The target is Os04g0348600, a protein from rice (Oryza); the sequence used may be just one domain of it.

Target sequence: MAQRVGHSADGVFVMIVDEDKSHANFARGMLSSLNFHVIVYSSPVNALVFLENNAQDVAVVLAAVDMKQLSGFQFLEAARVKRQDLQVISK

Starting binder, a 122-residue nanobody: EVQLQASGGGLVQAGGSLRLSCAASGSDIDFEMSAWYRQSPGKERELVAKSVYGIIRYADSVKGRFTISNDAAKNTVDLQMNSLKPEDTAVYYCNALINSRRRSFFESEDVWGQGTQVTVSS

Computed backbone of the complex, before any changes:
């Protein structure tokens, strides 16, 4: 039984949330090379605003743990309010 | 910074048609997502139509009557509205997710246009 939310019916985007733009750019490059559709936010607050209207379009979120506006764990909790089954992975 | 300008609203009789257009400023714009929302007085804003990499969704109330499309030559997101009803009266807002205006990857930008009024009279 598959445990992941991210099978093909869940969304198109992989979202990266990371205040460190160098780390975000590296992750985007790797994922784009694997033909994922990647969106990047350097602001976890702005990422949550995007999820307000678009959570069902996001297959998985990769969130940095050490962020100044919100910690990765605070972000994970807030993101799951927008969509309970959203896959969020801390990095 | 990319800006979105919505146009094409107006007054139309029930059964009529309107075409809304949402123009992005600048060149080499890639729409990762485009959408139209509407808001009637006293109600929450609702999704009308959305396109994510060509996968299109419509609100049930507009299916078969409205069509969202992109025009790459004009850098626009369009909403063709046919068989209009008084219930379609609202301010319509376009929304797009745009790469940071350059070929180089950086940060996705969630942009909203100003609203355009659509009024459908009986």
């Amino acid at each position: 039984m598959a445990q992941r939310v991210g099978h093909s019916a869940d969304g198109v985007f992989v979202m990266i949330v990371d205040e460190d733009k160098s780390h975000a750019n590296f992750a985007r490059g790797m994922l784009s090379s694997l033909n994922f559709h990647v969106i990047v936010y350097s602001s976890p607050v702005n990422a949550l605003v995007f999820l307000e209207n678009n959570a069902q379009d996001v297959a998985v979120v990769l969130a940095a743990v050490d962020m100044k506006q919100l910690s990765g764990f605070q972000f994970l909790e807030a993101a799951r309010v927008k969509r309970q089954d959203l896959q969020v992975i801390s990095k | 910074e990319v800006q979105l300008q919505a146009s094409g609203g107006g007054l139309v009789q029930a059964g009529g048609s309107l075409r809304l257009s949402c123009a992005a400023s600048g060149s080499d714009i890639d729409f990762e997502m485009s959408a139209w929302y509407r808001q009637s007085p006293g109600k929450e804003r609702e999704l009308v139509a959305k396109s994510v990499y060509g996968i299109i969704r419509y609100a049930d109330s507009v299916k078969g009557r409205f069509t969202i499309s992109n025009d790459a030559a004009k850098n626009t997101v369009d909403l063709q509205m046919n068989s209009l009803k008084p219930e379609d009266t609202a301010v319509y807002y376009c929304n797009a997710l745009i790469n940071s205006r350059r070929r180089s990857f950086f940060e996705s930008e969630d942009v909203w246009g100003q609203g355009t009024q659509v009024t459908v009279s009986s």

The site spans target strands (F13, H37 to Y41), helices (K21, S22, N25, R28, F50, N53, N54, D57) and loop residues V12 and S42. Numbering runs sequentially along each chain, not by an antibody scheme, and the binder's recognition loops are CDR1, CDR2 and CDR3.

Every structure and outcome here comes from a prediction model, and none has been measured in a lab. All mutations are in the binder. Each mutant is compared with the parent, the best design so far, and its mutations are kept only if it improves on that parent.

## Mutant 1

What does I55→L + N99→S + F105→W, in CDR2 and CDR3, do to the starting design?

Result: Predicted affinity falls sharply, and the model cannot place the binder reliably. In the parent, binder F105 rests against target N25, while I55 only grazes target V12 and N99 has no steady partner. The larger tryptophan may fit poorly against the helix, but its effect is not isolated.

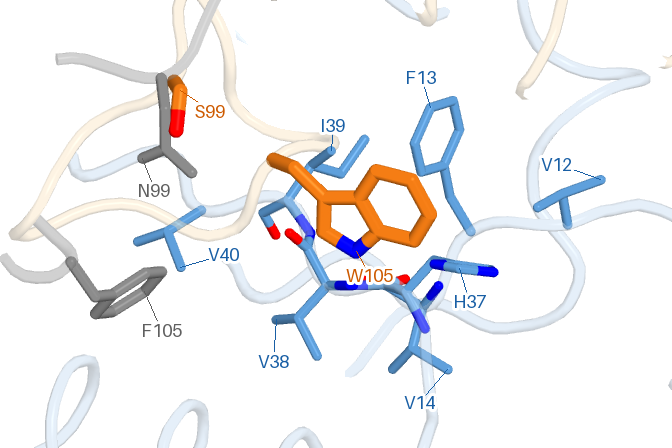
F105→W and N99→S laid onto the parent's pose, with target V12 to V14 and H37 to V40; in close-ups, old side chains are gray, new ones orange and target residues blue. Dashes in these pictures mark polar contacts in a single prediction; the description keeps to bonds found in a majority of the models.

## Mutant 2

How does Y53→G + R57→K + R103→G + F106→V, in CDR2 and CDR3, compare?

Result: Predicted affinity is about unchanged. Glycine gives up the tyrosine's packing against target F13 and only brushes H37, while lysine keeps the salt bridge to target D57. Binder V106, M33 and S108 gain contact with target R28, F50 and Y41, respectively, which may offset the loss.

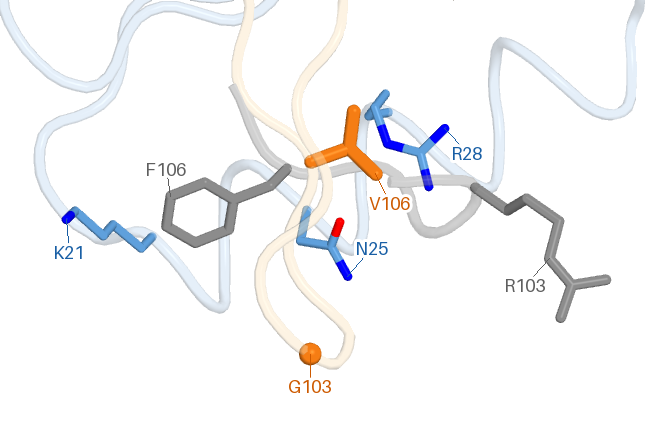
F106→V and R103→G, with target K21, N25 and R28.

## Mutant 3

What follows from Y53→F + R57→E in CDR2, plus L97→I in CDR3?

Result: This is a far poorer predicted binder, with no dependable pose. Glutamate replaces the salt-bridge partner of target D57 with a like charge, which could repel it. Isoleucine branches closer to the backbone than leucine and may also disturb the packing of binder L97 against target F13 and F50.

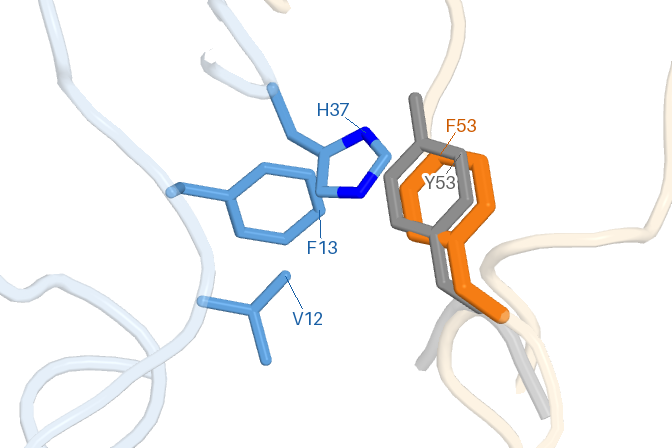
Y53→F laid onto the parent's pose, with target V12, F13 and H37.

## Mutant 4

How does K50→L + R57→H + N99→Y + S108→Q, in CDR2 and CDR3, fare?

Result: The set is expected to hurt badly, and no convincing complex emerges. Binder K50 hydrogen-bonds to target N54 and the backbone of N53, and joins binder R57 in pairing with target D57. Leucine can do none of this and histidine is usually neutral, so the acid probably loses its partners.

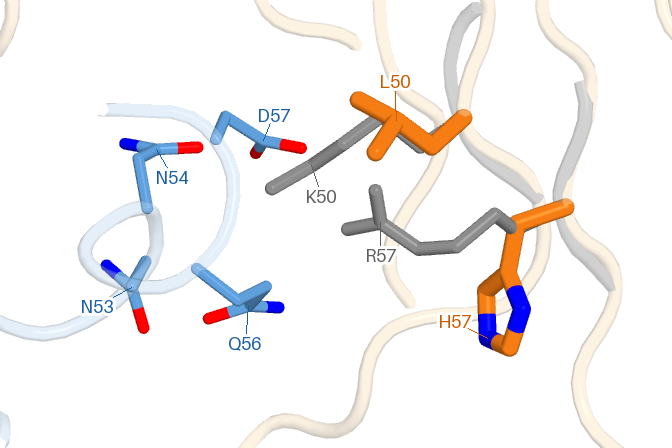
K50→L and R57→H laid onto the parent's pose, with target N53, N54, Q56 and D57.

## Mutant 5

What happens with M33→F + Y53→F + F106→I + S108→F, across all three CDRs?

Result: Predicted binding stays roughly level. Binder F33 lies against target F13, I39 and F50, binder F53 extends its reach to target V12 and I39, and binder F108 makes a backbone hydrogen bond to target Y41. However, binder E32 and L97 lose target F13, so the new rings may mostly redistribute the packing.

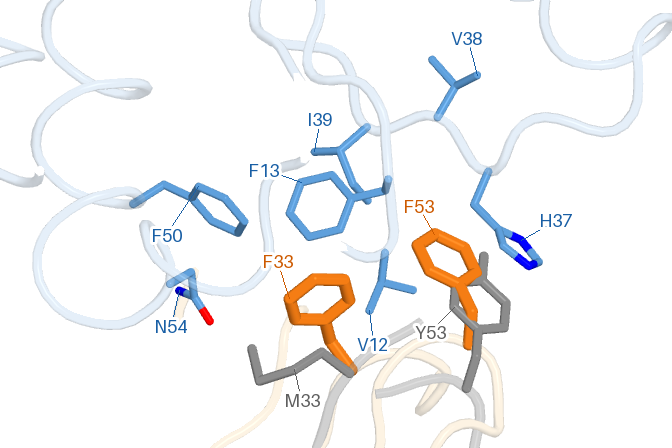
Y53→F and M33→F, with target V12, F13, H37, I39 and F50.

## Mutant 6

What is the effect of R57→N in CDR2 + L97→I in CDR3?

Result: Predicted affinity drops steeply, leaving the pose uncertain. Neutral asparagine cannot keep the salt bridge to target D57, and isoleucine reshapes the side chain that meets target F13 and F50. As in mutant 3, both positions change together, so either could be responsible.

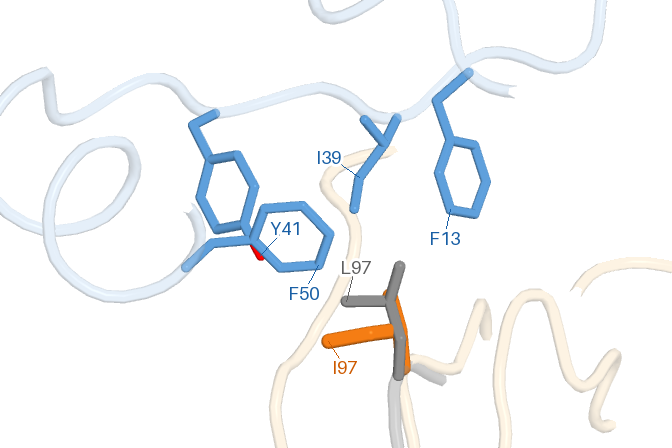
L97→I, with target F13, I39, Y41 and F50.

## Mutant 7

What about R57→K in CDR2 + S108→N in CDR3?

Result: This is a better predicted binder and becomes the parent. Where serine only skimmed the target strand, binder N108 sits against target I39 and hydrogen-bonds to the backbone of V40 through both its main chain and its side chain. Binder E107 gains a salt bridge to target K21, and binder M33 and Y53 pick up target F50 and V12, respectively.

Binder K57 has no steady contact here, so its bridge to target D57 appears dispensable. The new bonds to the strand are the likelier source of the gain.

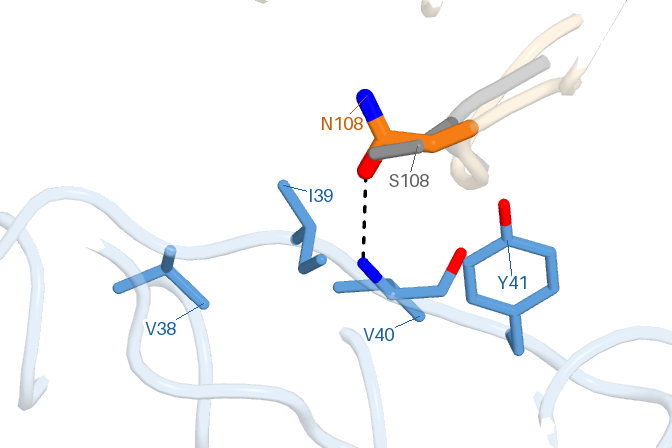
S108→N, with target V38 to Y41.

## Mutant 8

How does the new parent respond to E32→R + K50→Q + V52→A, in CDR1 and CDR2?

Result: These mutations are expected to hurt severely, and the model finds no trustworthy pose. Glutamine lacks the charge that binder K50 offers target D57. Alanine trims the nonpolar surface meeting target V12 and F13, and arginine reverses a charge beside that same phenylalanine. Any of these could contribute.

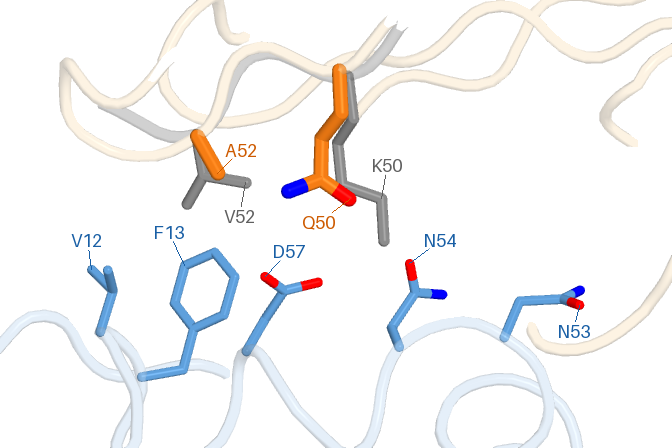
K50→Q and V52→A laid onto the parent's pose, with target V12, F13, N53, N54 and D57.

## Mutant 9

Where does D30→S + E32→D in CDR1, plus F106→L in CDR3, lead?

Result: Predicted affinity falls. Binder position 30 remains out of steady contact, D32 still meets target F13, and L106 trades light touches with target N25 and V40 for a backbone hydrogen bond to target R28. These contacts do not explain the decline.

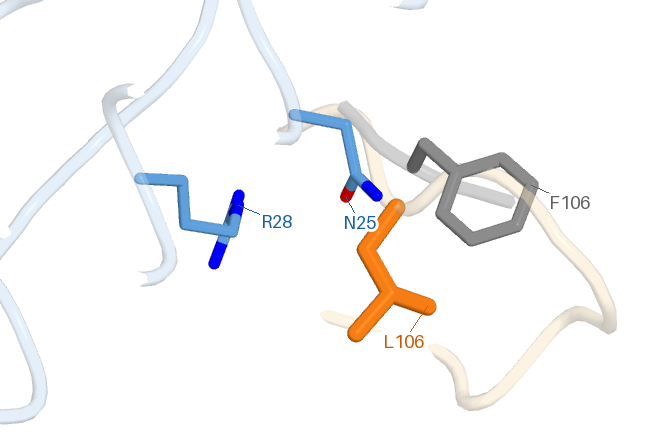
F106→L, with target N25 and R28.

## Mutant 10

What comes of K50→N in CDR2, plus E107→K + D110→H in CDR3?

Result: The mutant is a much poorer predicted binder and cannot be placed with confidence. Asparagine removes the charge facing target D57. Binder E107 pairs with target K21 and hydrogen-bonds to target S42, so lysine there could turn attraction into repulsion. Histidine also alters the contact with target F50.

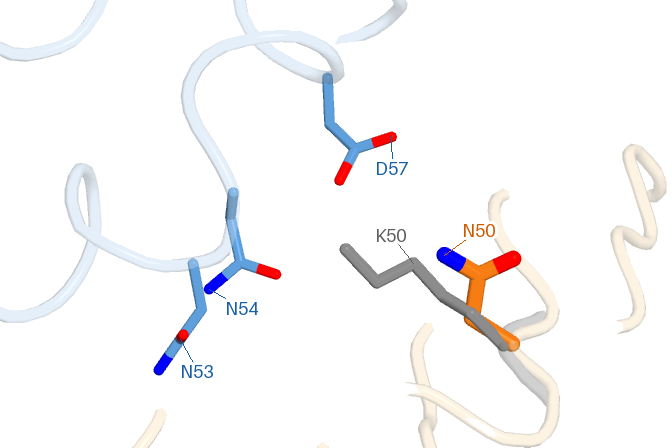
K50→N laid onto the parent's pose, with target N53, N54 and D57.

## Mutant 11

How does L97→I + F106→H + N108→K, all in CDR3, compare?

Result: Predicted affinity plunges, with no reliable pose. Binder L97 nestles among target F13, I39, Y41 and F50, where side-chain shape may matter. Lysine also lacks the short amide with which binder N108 bonds to the backbone of target V40, so neighboring contacts on the strand are both at risk.

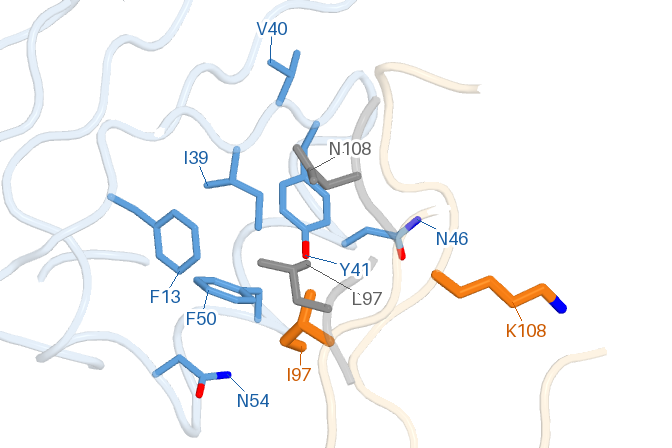
L97→I and N108→K, with target F13, I39, V40, Y41 and F50.

## Mutant 12

What does Y53→K in CDR2, plus N99→L + R103→G + D110→N in CDR3, do?

Result: The combination is expected to help, and it becomes the parent. Binder K53 keeps the tyrosine's contacts with target V12, F13 and H37, plausibly through its long hydrocarbon stem. Binder N110 stays against target F50, L99 still just grazes target R28, and G103 makes no steady contact. Binder F105 gains target S22, but so small a change does not show which mutation matters.

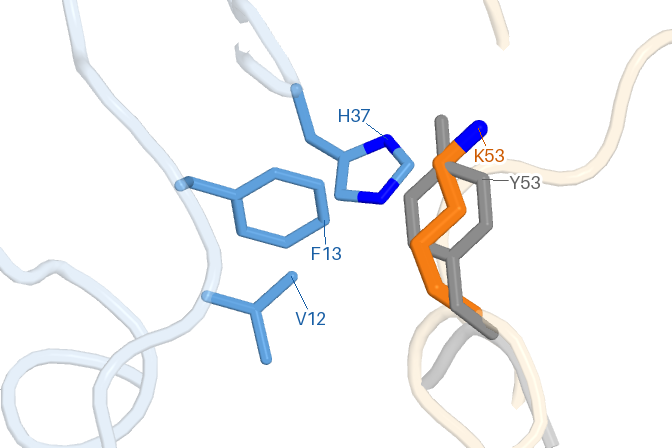
Y53→K, with target V12, F13 and H37.

## Mutant 13

How does E32→Q in CDR1, plus L97→F + L99→K + F106→Y in CDR3, fare?

Result: Predicted affinity falls a long way, and the binder's placement is unresolved. A rigid ring at binder position 97 may crowd target F13, I39 and F50. Lysine at 99 brings positive charge near target R28, while tyrosine modifies binder F106, which now leans on that arginine and makes a backbone hydrogen bond to target N25.

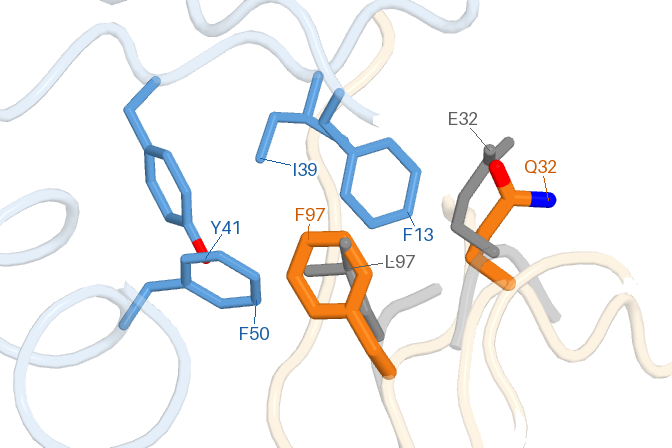
L97→F and E32→Q, with target F13, I39, Y41 and F50.

## Mutant 14

What is the effect of D28→I in CDR1 + I56→L in CDR2?

Result: This is about as good a predicted binder as the parent. Neither position holds a steady target contact before or after, which fits the lack of change. Elsewhere, packing against target Y41 passes from binder N108 to binder L97.

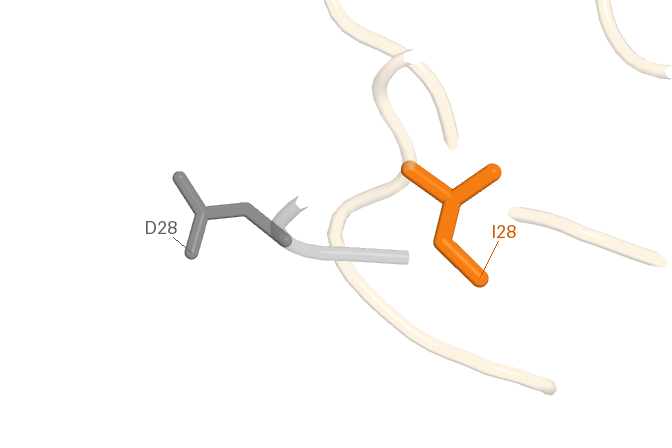
D28→I, with the parent laid onto the mutant's pose and no target residue close enough to draw.

## Mutant 15

What happens with F105→L + E107→D + N110→K, all in CDR3?

Result: The changes are expected to hurt greatly, and no credible pose remains. Leucine may not cover target K21, S22 and N25 as the ring of binder F105 does. Aspartate keeps the charge of binder E107 but could be too short to bond with target S42, and lysine puts a charge beside target F50.

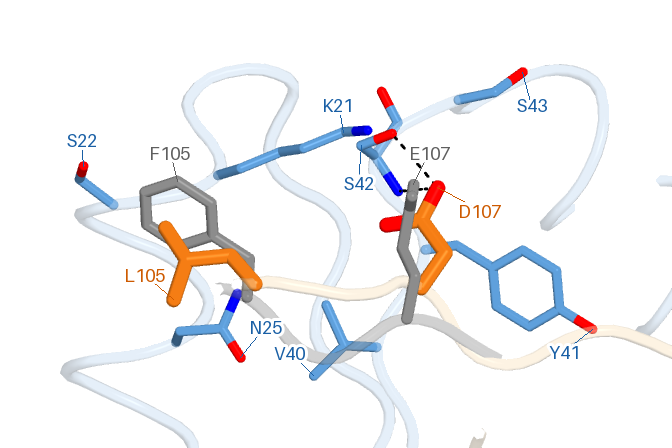
E107→D and F105→L, with target K21, S22, N25 and V40 to S43.

## Mutant 16

How does L99→A + S104→G + F106→G, also in CDR3, compare?

Result: This is a poorer predicted binder. Glycine at 106 loses the hydrogen bond to target N25 and only brushes R28, while binder F105 and N108 lose packing against target S22 and Y41, respectively. Binder G104 gains a backbone hydrogen bond to target R28, and binder E107 reaches target Y41 and N46, apparently without making up the loss.

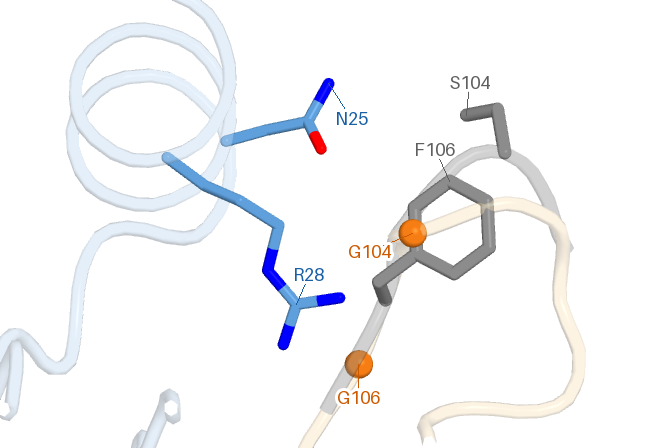
F106→G and S104→G, with target N25 and R28.

## Mutant 17

What follows from L97→R + S104→Q + F105→P + N108→V in CDR3?

Result: Predicted affinity falls heavily, and the model settles on no firm pose. Arginine brings charge to the nonpolar patch of target F13, I39 and F50. Proline removes the ring lying along the target helix, and valine has no side-chain hydrogen bond to offer target V40. Their separate effects are unknown.

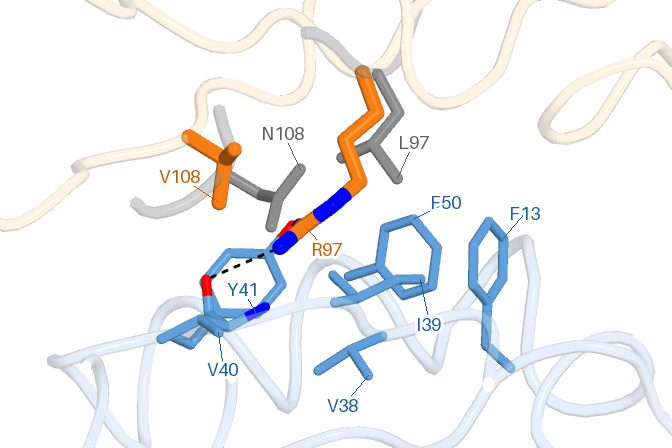
L97→R and N108→V, with target F13, V38 to Y41 and F50.

## Mutant 18

What about F31→I + E32→D in CDR1, plus K53→L in CDR2?

Result: Predicted affinity holds about steady. Leucine preserves the lysine's contacts with target V12, F13 and H37, suggesting that charge is unnecessary there. Binder I31 has no steady partner. Binder D32 and L97 loosen their hold on target F13, while binder M33 picks it up along with target D57.

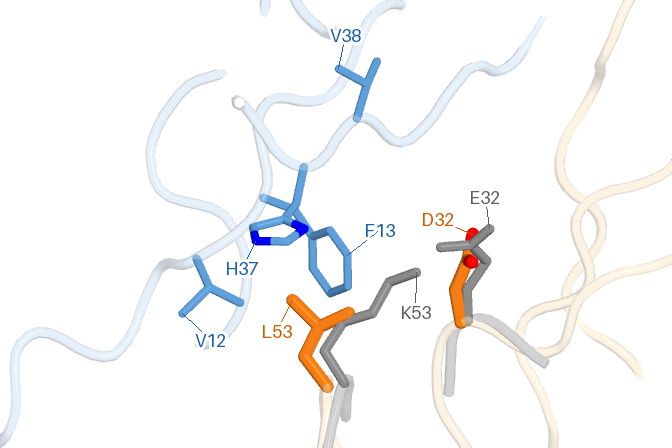
K53→L and E32→D, with target V12, F13, H37 and V38.

## Mutant 19

What does F31→I + I55→S + S104→G, one in each CDR, do?

Result: Predicted affinity rises, and the mutations are kept. None of the new residues contacts the target steadily, and serine gives up a light touch with target V12. Binder N110 gains a backbone hydrogen bond to target Y41, while binder E32 loses target F13 and binder E107 loses its bond to the backbone of target S42. The effect may be indirect, through loop shape, but the contacts leave it unexplained.

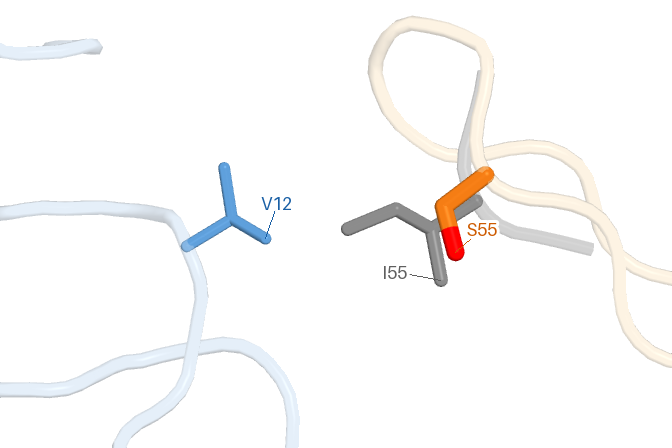
I55→S, with target V12.

## The final design

Mutant 19 is the best design overall, a far better predicted binder than the start, with a confidently modelled interface. It carries F31→I + Y53→K + I55→S + R57→K + N99→L + R103→G + S104→G + S108→N + D110→N.

Final sequence: EVQLQASGGGLVQAGGSLRLSCAASGSDIDIEMSAWYRQSPGKERELVAKSVKGSIKYADSVKGRFTISNDAAKNTVDLQMNSLKPEDTAVYYCNALILSRRGGFFENENVWGQGTQVTVSS

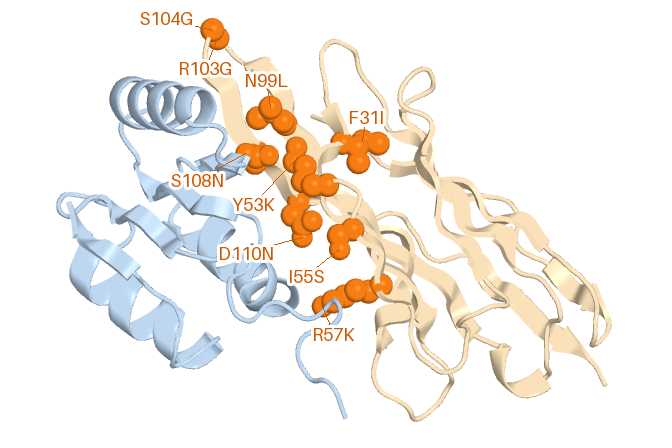
The whole final complex, with the target pale blue, the binder pale orange and side chains that differ from the start as orange spheres.

## What the target wants

No mutation was tried alone, so these preferences are inferences. Along the target strand, the predictions favor asparagine at binder position 108, bonding to the backbone of target V40. Beside it, they favor leucine at 97 against target I39 and F50, supported by binder M33 and N110. Binder V52 covers target V12 and F13, while position 53 tolerates aromatic, aliphatic and lysine side chains.

At the target helices, the predictions favor lysine at binder position 50 for target N54 and D57, and glutamate at 107 for target K21 and nearby S42. They also favor phenylalanine at 105 against target K21, S22 and N25. Binder F106 meets target R28, although valine and isoleucine were tolerated there early on.

Every mutant that replaced binder K50, L97, F105 or E107 was a far poorer predicted binder, even when the swap looked conservative. The same held for mutants without arginine or lysine at 57, and for those with lysine at 108 or 110. The predictions favor avoiding such changes and exploring positions outside steady contact, such as 31, 103 and 104.